The target is a bacterial DUF6883 domain-containing protein: MKLPNPDNTVVERDKLVSYLLNAAHPDNGGKARFFQGLGFQRDRWETLATALRKLAREAAVMQSLESPHGQKYVIVGEIESPSGRVAMVQTIWIVERGADMPRLVTAYPYEE

The starting binder is an antibody Fv: VH: EVQLVESGGGLVQPGGSLRLSCAASGFSFSNYLMVWVRQAPGKGLEWVAFIWPGDGEKYYADTMKGRFTISRDNSKNTLYLQMNSLRAEDTAVYYCTRLSLRSLILDVWGQGTLVTVSS VL: DIQMTQSPSSLSASVGDRVTITCSASSSVSYVYWYQQKPGKSPKPWIYRTSNLASGVPSRFSGSGSGTDFTLTISSLQPEDFATYYCQHVSEDAITFGQGTKVEIK

Co-folded model of the target and the binder:
Amino acid sequence: MKLPNPDNTVVERDKLVSYLLNAAHPDNGGKARFFQGLGFQRDRWETLATALRKLAREAAVMQSLESPHGQKYVIVGEIESPSGRVAMVQTIWIVERGADMPRLVTAYPYEE
Amino acid sequence: EVQLVESGGGLVQPGGSLRLSCAASGFSFSNYLMVWVRQAPGKGLEWVAFIWPGDGEKYYADTMKGRFTISRDNSKNTLYLQMNSLRAEDTAVYYCTRLSLRSLILDVWGQGTLVTVSS
Amino acid sequence: DIQMTQSPSSLSASVGDRVTITCSASSSVSYVYWYQQKPGKSPKPWIYRTSNLASGVPSRFSGSGSGTDFTLTISSLQPEDFATYYCQHVSEDAITFGQGTKVEIK
Repeated sequence: MKLPNPDNTVVERDKLVSYLLNAAHPDNGGKARFFQGLGFQRDRWETLATALRKLAREAAVMQSLESPHGQKYVIVGEIESPSGRVAMVQTIWIVERGADMPRLVTAYPYEE
Repeated sequence: EVQLVESGGGLVQPGGSLRLSCAASGFSFSNYLMVWVRQAPGKGLEWVAFIWPGDGEKYYADTMKGRFTISRDNSKNTLYLQMNSLRAEDTAVYYCTRLSLRSLILDVWGQGTLVTVSS
Repeated sequence: DIQMTQSPSSLSASVGDRVTITCSASSSVSYVYWYQQKPGKSPKPWIYRTSNLASGVPSRFSGSGSGTDFTLTISSLQPEDFATYYCQHVSEDAITFGQGTKVEIK
């Protein structure tokens, strides 16, 4: 039901700064526009990391899937944003073989 | 009503190319993992490719790698399959289907589009 | 990659018979999924996560199994159940179907 080891999630700086909050990344697909529209900023990436870790800690796992690299977990839920708005996001986490801490793979808007 | 409608099938010579399209309506297309499945006449279902929502990660059956390219355009609610270097064994009905990350079942299927690879 | 092997490839049965279809995975999987397909039609979702019936599926159908061995059972076959049934596995990077089991009227 819950993510394994939910209090010890890892959100890498480069995932946020170089990808999720980087509109210039060729594969960004609108993710930076979405998060920045909520008030998340690249130079304050820790705010988004905190919101995503909170979601992973508190929300139920929607789905899990086997991966060649370990086990992936899908968590969908609301995050609070610097703008004061609440938005639905889908997040993908991985616990790699031989590891015990979930690491963020990606996050993007979830349409209800 | 949730619908998937495939198009772009037809007769093509070996070595040729076709691009299939799948128009989606009635649901939040961007949330779904989108899938191509084919079925040769009188044969079973064979997975071709799928593309994840969000990051758009693409995965292919081994026999299609290097020849087929899956893509999606969320602004047009459309899934594509570019098929190159076609062979006789690619002759099949090609189905578009969707997979919800909530259920992991292929719950909605199009009617299929026939691809015939023949001299 | 996981391979899914169904048995039998085909069967003939009478209305009212109990029918069991098996699906074996080449290595342990968490869940399998089942689809029904009638001639000339697209497949329909039938059973998800091994044992849960999809919407509209009659209670005479059941699914069970774990590890590598899974079954679809029809407790009392009805005329509308004559179809081909496929088991399926999904992971982050692949979908694999069994070869199908054709259920025909005797």

The site spans strands carrying Met62, Gln63, Leu65, Lys72 and Tyr108, helical residues including Lys15 and Lys31, and a loop with Tyr110 and Glu111. Antibody residues are marked HC (heavy chain) or LC (light chain) and numbered sequentially along each; unmarked residues are the target's. Every structure and binding effect here is a computed estimate, not a measurement.

In CDR-H1, HC Ser30 hydrogen-bonds to Glu111. Is HC Ser30→Asp predicted to reduce binding? Yes, it reduces it. The aspartate lies against Gly29 and forms a salt bridge with Lys31, which apparently does not repay the lost bond here. The starting design remains the current lead.

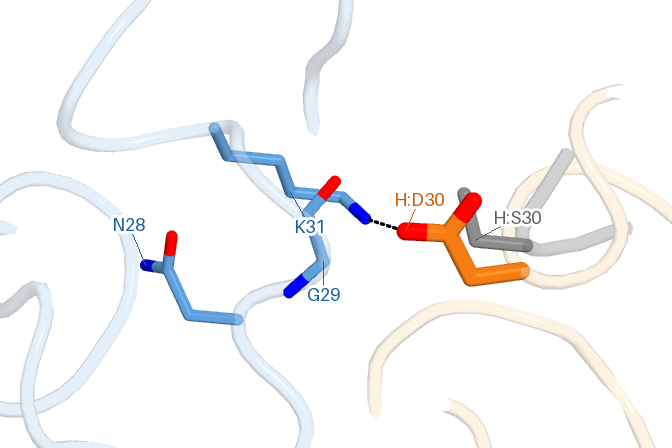
HC Ser30→Asp near Asn28, Gly29 and Lys31, with the old binder overlaid on the new pose (old side chain gray, new orange, target blue). Here and below, any dashes link polar atoms that lie close in one sampled model; only those that persist from model to model count as bonds in the text.

In CDR-L3, LC Glu92 bonds to Ser67, Lys72 and the Glu66 backbone, and LC His89 grazes Glu66. HC Pro53 brushes Gln90 and Tyr108, while LC Val29 has no stable contact. Would you expect HC Pro53→Met/LC Val29→His/LC His89→Tyr/LC Glu92→Asn to improve or spoil binding? It spoils predicted binding badly. The mutant cannot be placed reliably, and no single swap can be blamed.

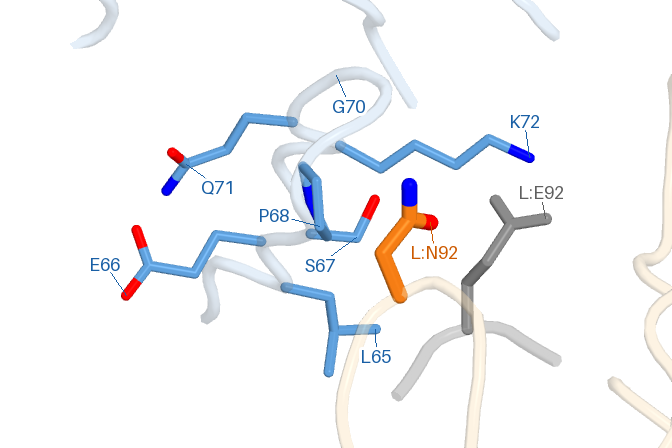
LC Glu92→Asn beside Glu66, Ser67 and Lys72.

HC Leu104, in CDR-H3, rests on Gln63 and Leu65. Does HC Leu104→Met do anything to binding at all? Yes, it is predicted to weaken it greatly. No trustworthy pose emerges, so we can only suspect that this patch needs leucine's particular shape.

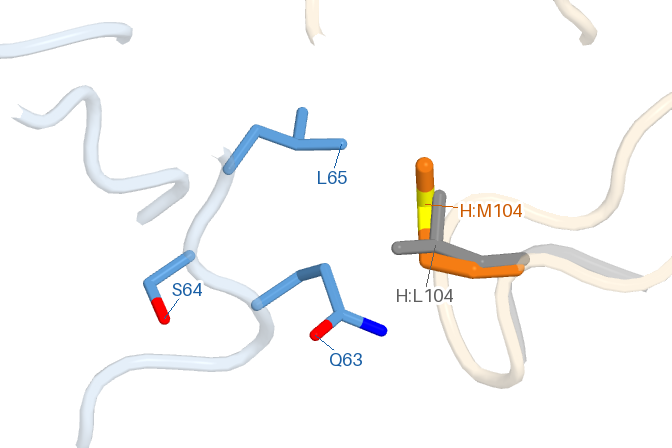
HC Leu104→Met overlaid on the earlier pose, with Gln63, Ser64 and Leu65.

HC Asn31 touches Tyr110 and Glu111, and HC Asp55 bonds to Tyr19, Thr106 and Lys31. Add the two positions we just met at Leu65 and Lys72: how would you describe the impact of HC Asn31→Lys/HC Asp55→Thr/HC Leu104→His/LC Glu92→Asn? Strongly negative, the prediction says. The pose is again uncertain. Both salt-bridging acids are gone, but we cannot separate that loss from the other swaps.

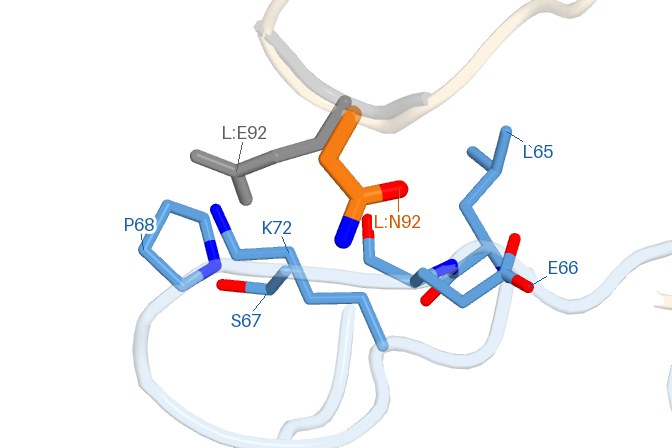
LC Glu92→Asn overlaid on the earlier pose, near Glu66, Ser67 and Lys72.

Besides lying against Tyr110 and Glu111, HC Asn31 hydrogen-bonds to the latter's backbone. What happens in the HC Asn31→Met mutant? Predicted binding goes up. Methionine gives up the bond but packs against Gln90 as well, while LC Arg49 gains a bond to Gln63 and LC Ser91 meets Glu66. Broader packing may explain the gain. This becomes the current lead.

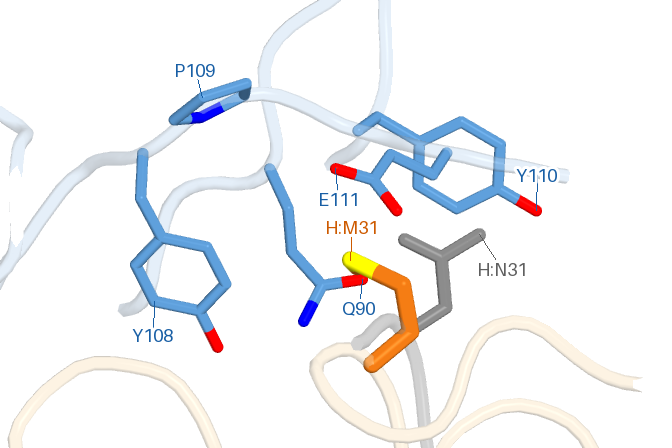
HC Asn31→Met among Gln90, Tyr108, Tyr110 and Glu111.

Now HC Ser30 only skims Glu111, HC Met31 packs as just described, HC Ser100 has no steady partner, and LC Glu92 still pairs with Lys72. Does HC Ser30→Asp/HC Met31→Asn/HC Ser100→Asn/LC Glu92→Val reduce binding? No, it is predicted to increase it, and all four swaps carry forward.

The pose shifts. HC Asp30 and HC Asn31 both engage Lys31, the latter also reaching Tyr108, while HC Asp55 leaves Tyr19 and Lys31 for Lys72. LC Val92 keeps the backbone bond to Glu66 and nestles among Leu65, Glu66, Ser67, Gln71 and Lys72. HC Asn100 finds no steady partner. No swap earns sole credit, but the aspartate that hurt alone sits in a better design here, so context seems to matter.

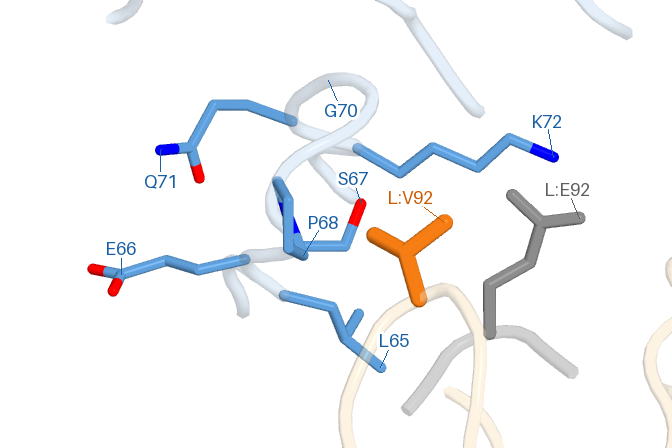
LC Glu92→Val with Leu65, Glu66, Ser67, Gln71 and Lys72.

In the current lead, HC Ser28 bonds to Glu111 and HC Asp55 contacts Lys72 and Val105. HC Pro53 grazes Ile92 and Val105, and HC Ser103 grazes Gln63. Can you tell me whether HC Ser28→Arg/HC Pro53→Leu/HC Asp55→Lys/HC Ser103→Thr tends to improve or spoil binding? It is predicted to spoil it severely, leaving no dependable pose. Added positive charge near the target's lysines is one suspect.

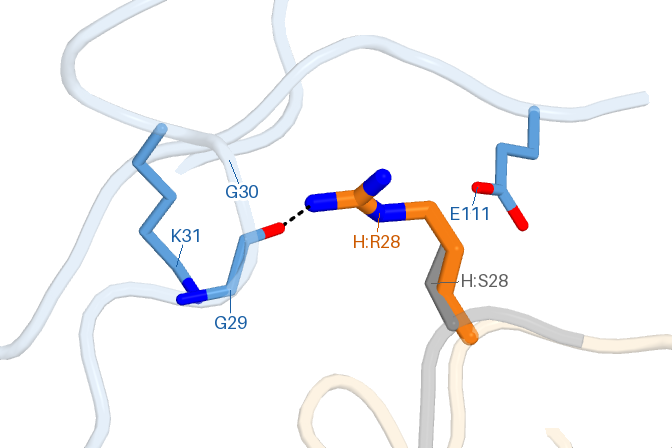
HC Ser28→Arg near Gly29, Lys31 and Glu111.

HC Leu104 still lies on Gln63 and Leu65. Does HC Leu104→Ile do anything to binding? Yes, the model has it weakening. Isoleucine touches the same residues, so contacts alone do not explain this. As with methionine, being hydrophobic seems insufficient without the matching shape.

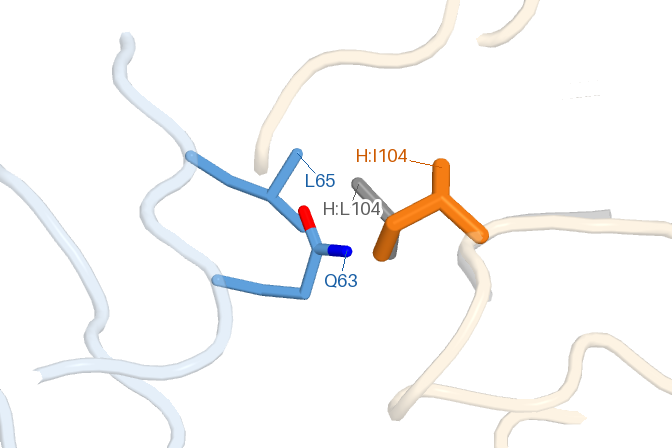
HC Leu104→Ile against Gln63 and Leu65.

HC Gly54, in CDR-H2, lightly touches Tyr19, Val105 and Thr106. How would you describe the impact of HC Gly54→Ser? Very negative for predicted binding. Yet serine packs against Tyr19 and Thr106 and bonds to the Val105 backbone. Those gains do not explain the drop; perhaps the loop needs glycine's smallness or backbone freedom.

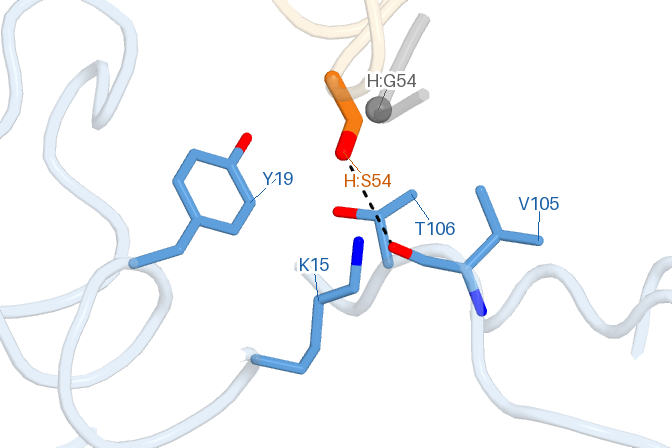
HC Gly54→Ser near Lys15, Tyr19, Val105 and Thr106.

HC Asn31 hydrogen-bonds to Lys31 and holds Tyr108 through packing and a backbone bond. What happens with HC Asn31→Asp? Computed binding falls sharply. The Tyr108 contacts survive and the Lys31 bond becomes a salt bridge, which looks harmless. Possibly a second acid beside HC Asp30 crowds too much charge around one lysine.

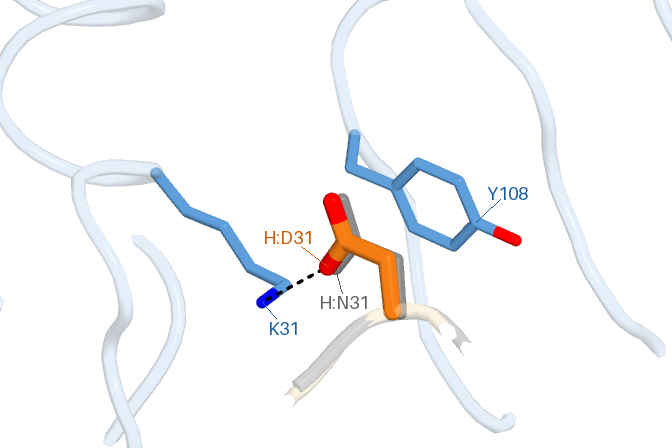
HC Asn31→Asp with Lys31 and Tyr108.

HC Asp30 pairs with Lys31, while HC Trp52, HC Leu104 and LC Val92 all press on Leu65. Does HC Asp30→Ser/HC Trp52→Phe/HC Leu104→Ser/LC Val92→Thr reduce predicted binding? Yes, greatly. The pose moves, and HC Ser30 returns to Glu111. HC Phe52 has no lasting contact, HC Ser104 merely bonds to Gln63, and LC Thr92 stays by Leu65. Thinner hydrophobic cover there is a plausible cause, though the swaps act together.

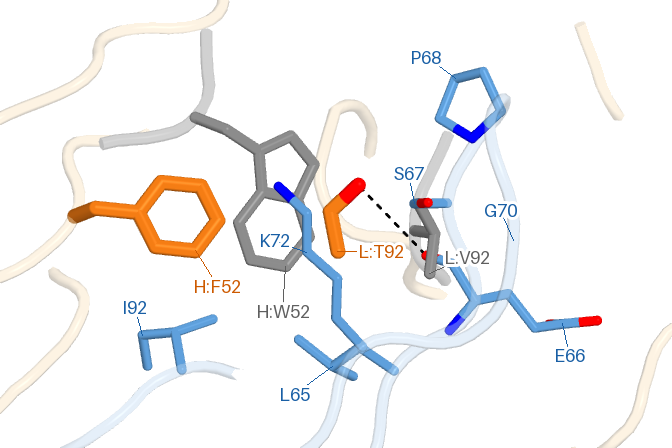
LC Val92→Thr and HC Trp52→Phe around Leu65, Glu66, Lys72 and Ile92.

HC Arg102, in CDR-H3, packs against Met62, Val76, Gln90 and Tyr110 and bonds to Gln63, Gln90 and Glu111. Would you say HC Arg102→Lys improves or spoils binding? It spoils it considerably, by prediction. Lysine keeps the charge but loses Val76 and Gln90, suggesting that arginine's broad, flat, hydrogen-bonding tip is what counts.

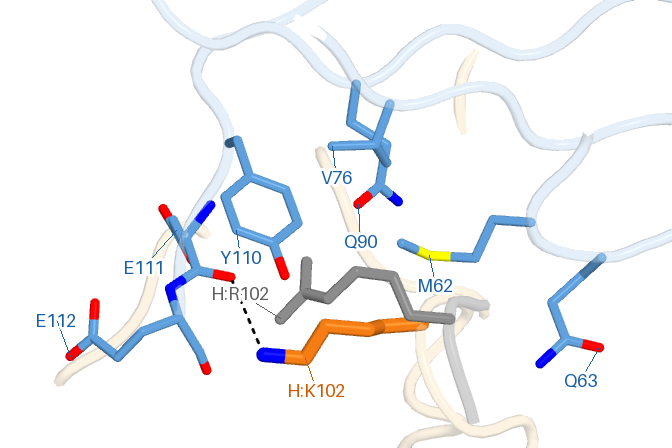
HC Arg102→Lys among Met62, Val76, Gln90, Tyr110 and Glu111.

LC Val92 sits between the Leu65–Ser67 stretch and Gln71 and Lys72. Does LC Val92→Thr alone do anything to binding? Yes, predicted binding weakens a great deal. Threonine adds a bond to the Glu66 backbone but loses Gln71. Since the two shapes are so similar, this spot probably prefers a methyl to a hydroxyl.

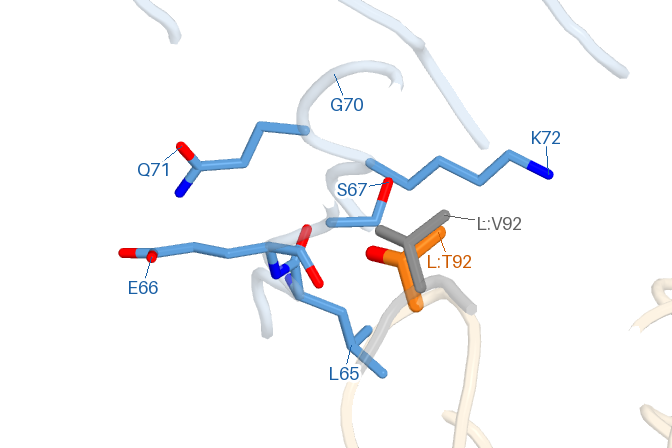
LC Val92→Thr beside Leu65, Glu66, Gln71 and Lys72.

HC Asp55 pairs with Lys72 and touches Val105. How would you describe the impact of HC Asp55→Glu? Positive, in the prediction. Glutamate keeps Val105 and bridges to Lys15 and Arg103, while HC Glu57 takes over Lys72. The extra carbon presumably brings more basic residues within reach. This is now the current lead.

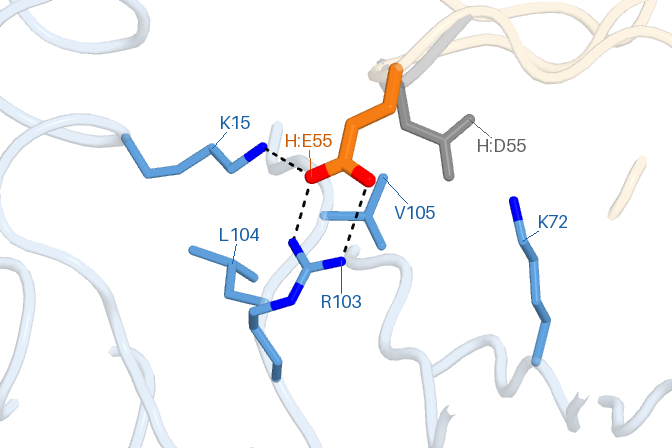
HC Asp55→Glu with Lys15, Lys72, Arg103 and Val105.

HC Asp30 and HC Asn31 hold Lys31, HC Glu57 holds Lys72, and HC Ser103 skims Gln63. What happens with HC Asp30→Trp/HC Asn31→Ser/HC Glu57→Tyr/HC Ser103→Tyr? Expected binding drops steeply. In a shifted pose, the tryptophan meets Pro109, the serine meets Tyr108, and both tyrosines make only glancing contact. HC Glu55 also loses Arg103. The new packing probably cannot replace the lost salt bridges.

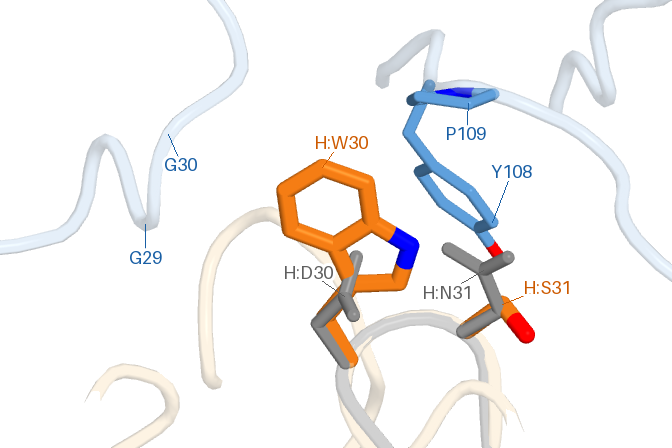
HC Asp30→Trp and HC Asn31→Ser near Gly29, Tyr108 and Pro109, with the old binder overlaid on the new pose.

The best design therefore carries HC Ser30→Asp/HC Asp55→Glu/HC Ser100→Asn/LC Glu92→Val. It has a confidently modelled interface and is predicted to bind far better than the start: VH: EVQLVESGGGLVQPGGSLRLSCAASGFSFDNYLMVWVRQAPGKGLEWVAFIWPGEGEKYYADTMKGRFTISRDNSKNTLYLQMNSLRAEDTAVYYCTRLNLRSLILDVWGQGTLVTVSS VL: DIQMTQSPSSLSASVGDRVTITCSASSSVSYVYWYQQKPGKSPKPWIYRTSNLASGVPSRFSGSGSGTDFTLTISSLQPEDFATYYCQHVSVDAITFGQGTKVEIK

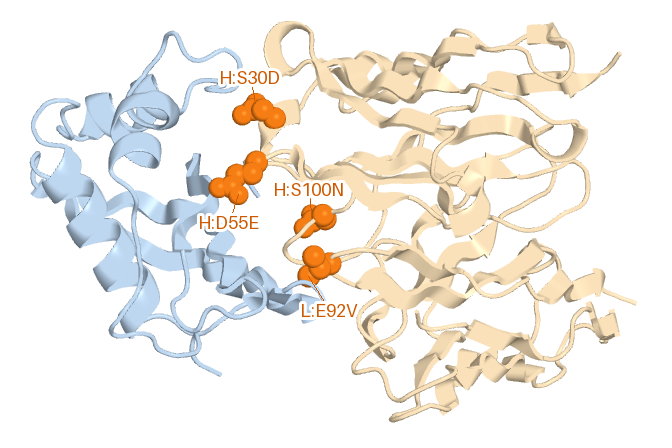
The final complex, with the target pale blue, the binder pale orange and side chains that differ from the start as orange spheres.

So what does this target want? The predictions favor acids facing its basic residues: HC Asp30 at Lys31, HC Glu55 at Lys15 and Arg103, and HC Glu57 at Lys72. They favor neutral HC Asn31 between Lys31 and Tyr108, and HC Arg102 spanning Met62, Val76, Gln90 and Tyr110. Around Leu65 they favor close hydrophobic packing from HC Trp52, HC Leu104 and LC Val92.

They argue against a side chain at HC Gly54, an acid at HC 31 beside HC Asp30, and lookalike replacements for HC Arg102, HC Leu104 or LC Val92. An extra hydrogen bond or salt bridge does not by itself make a better predicted binder.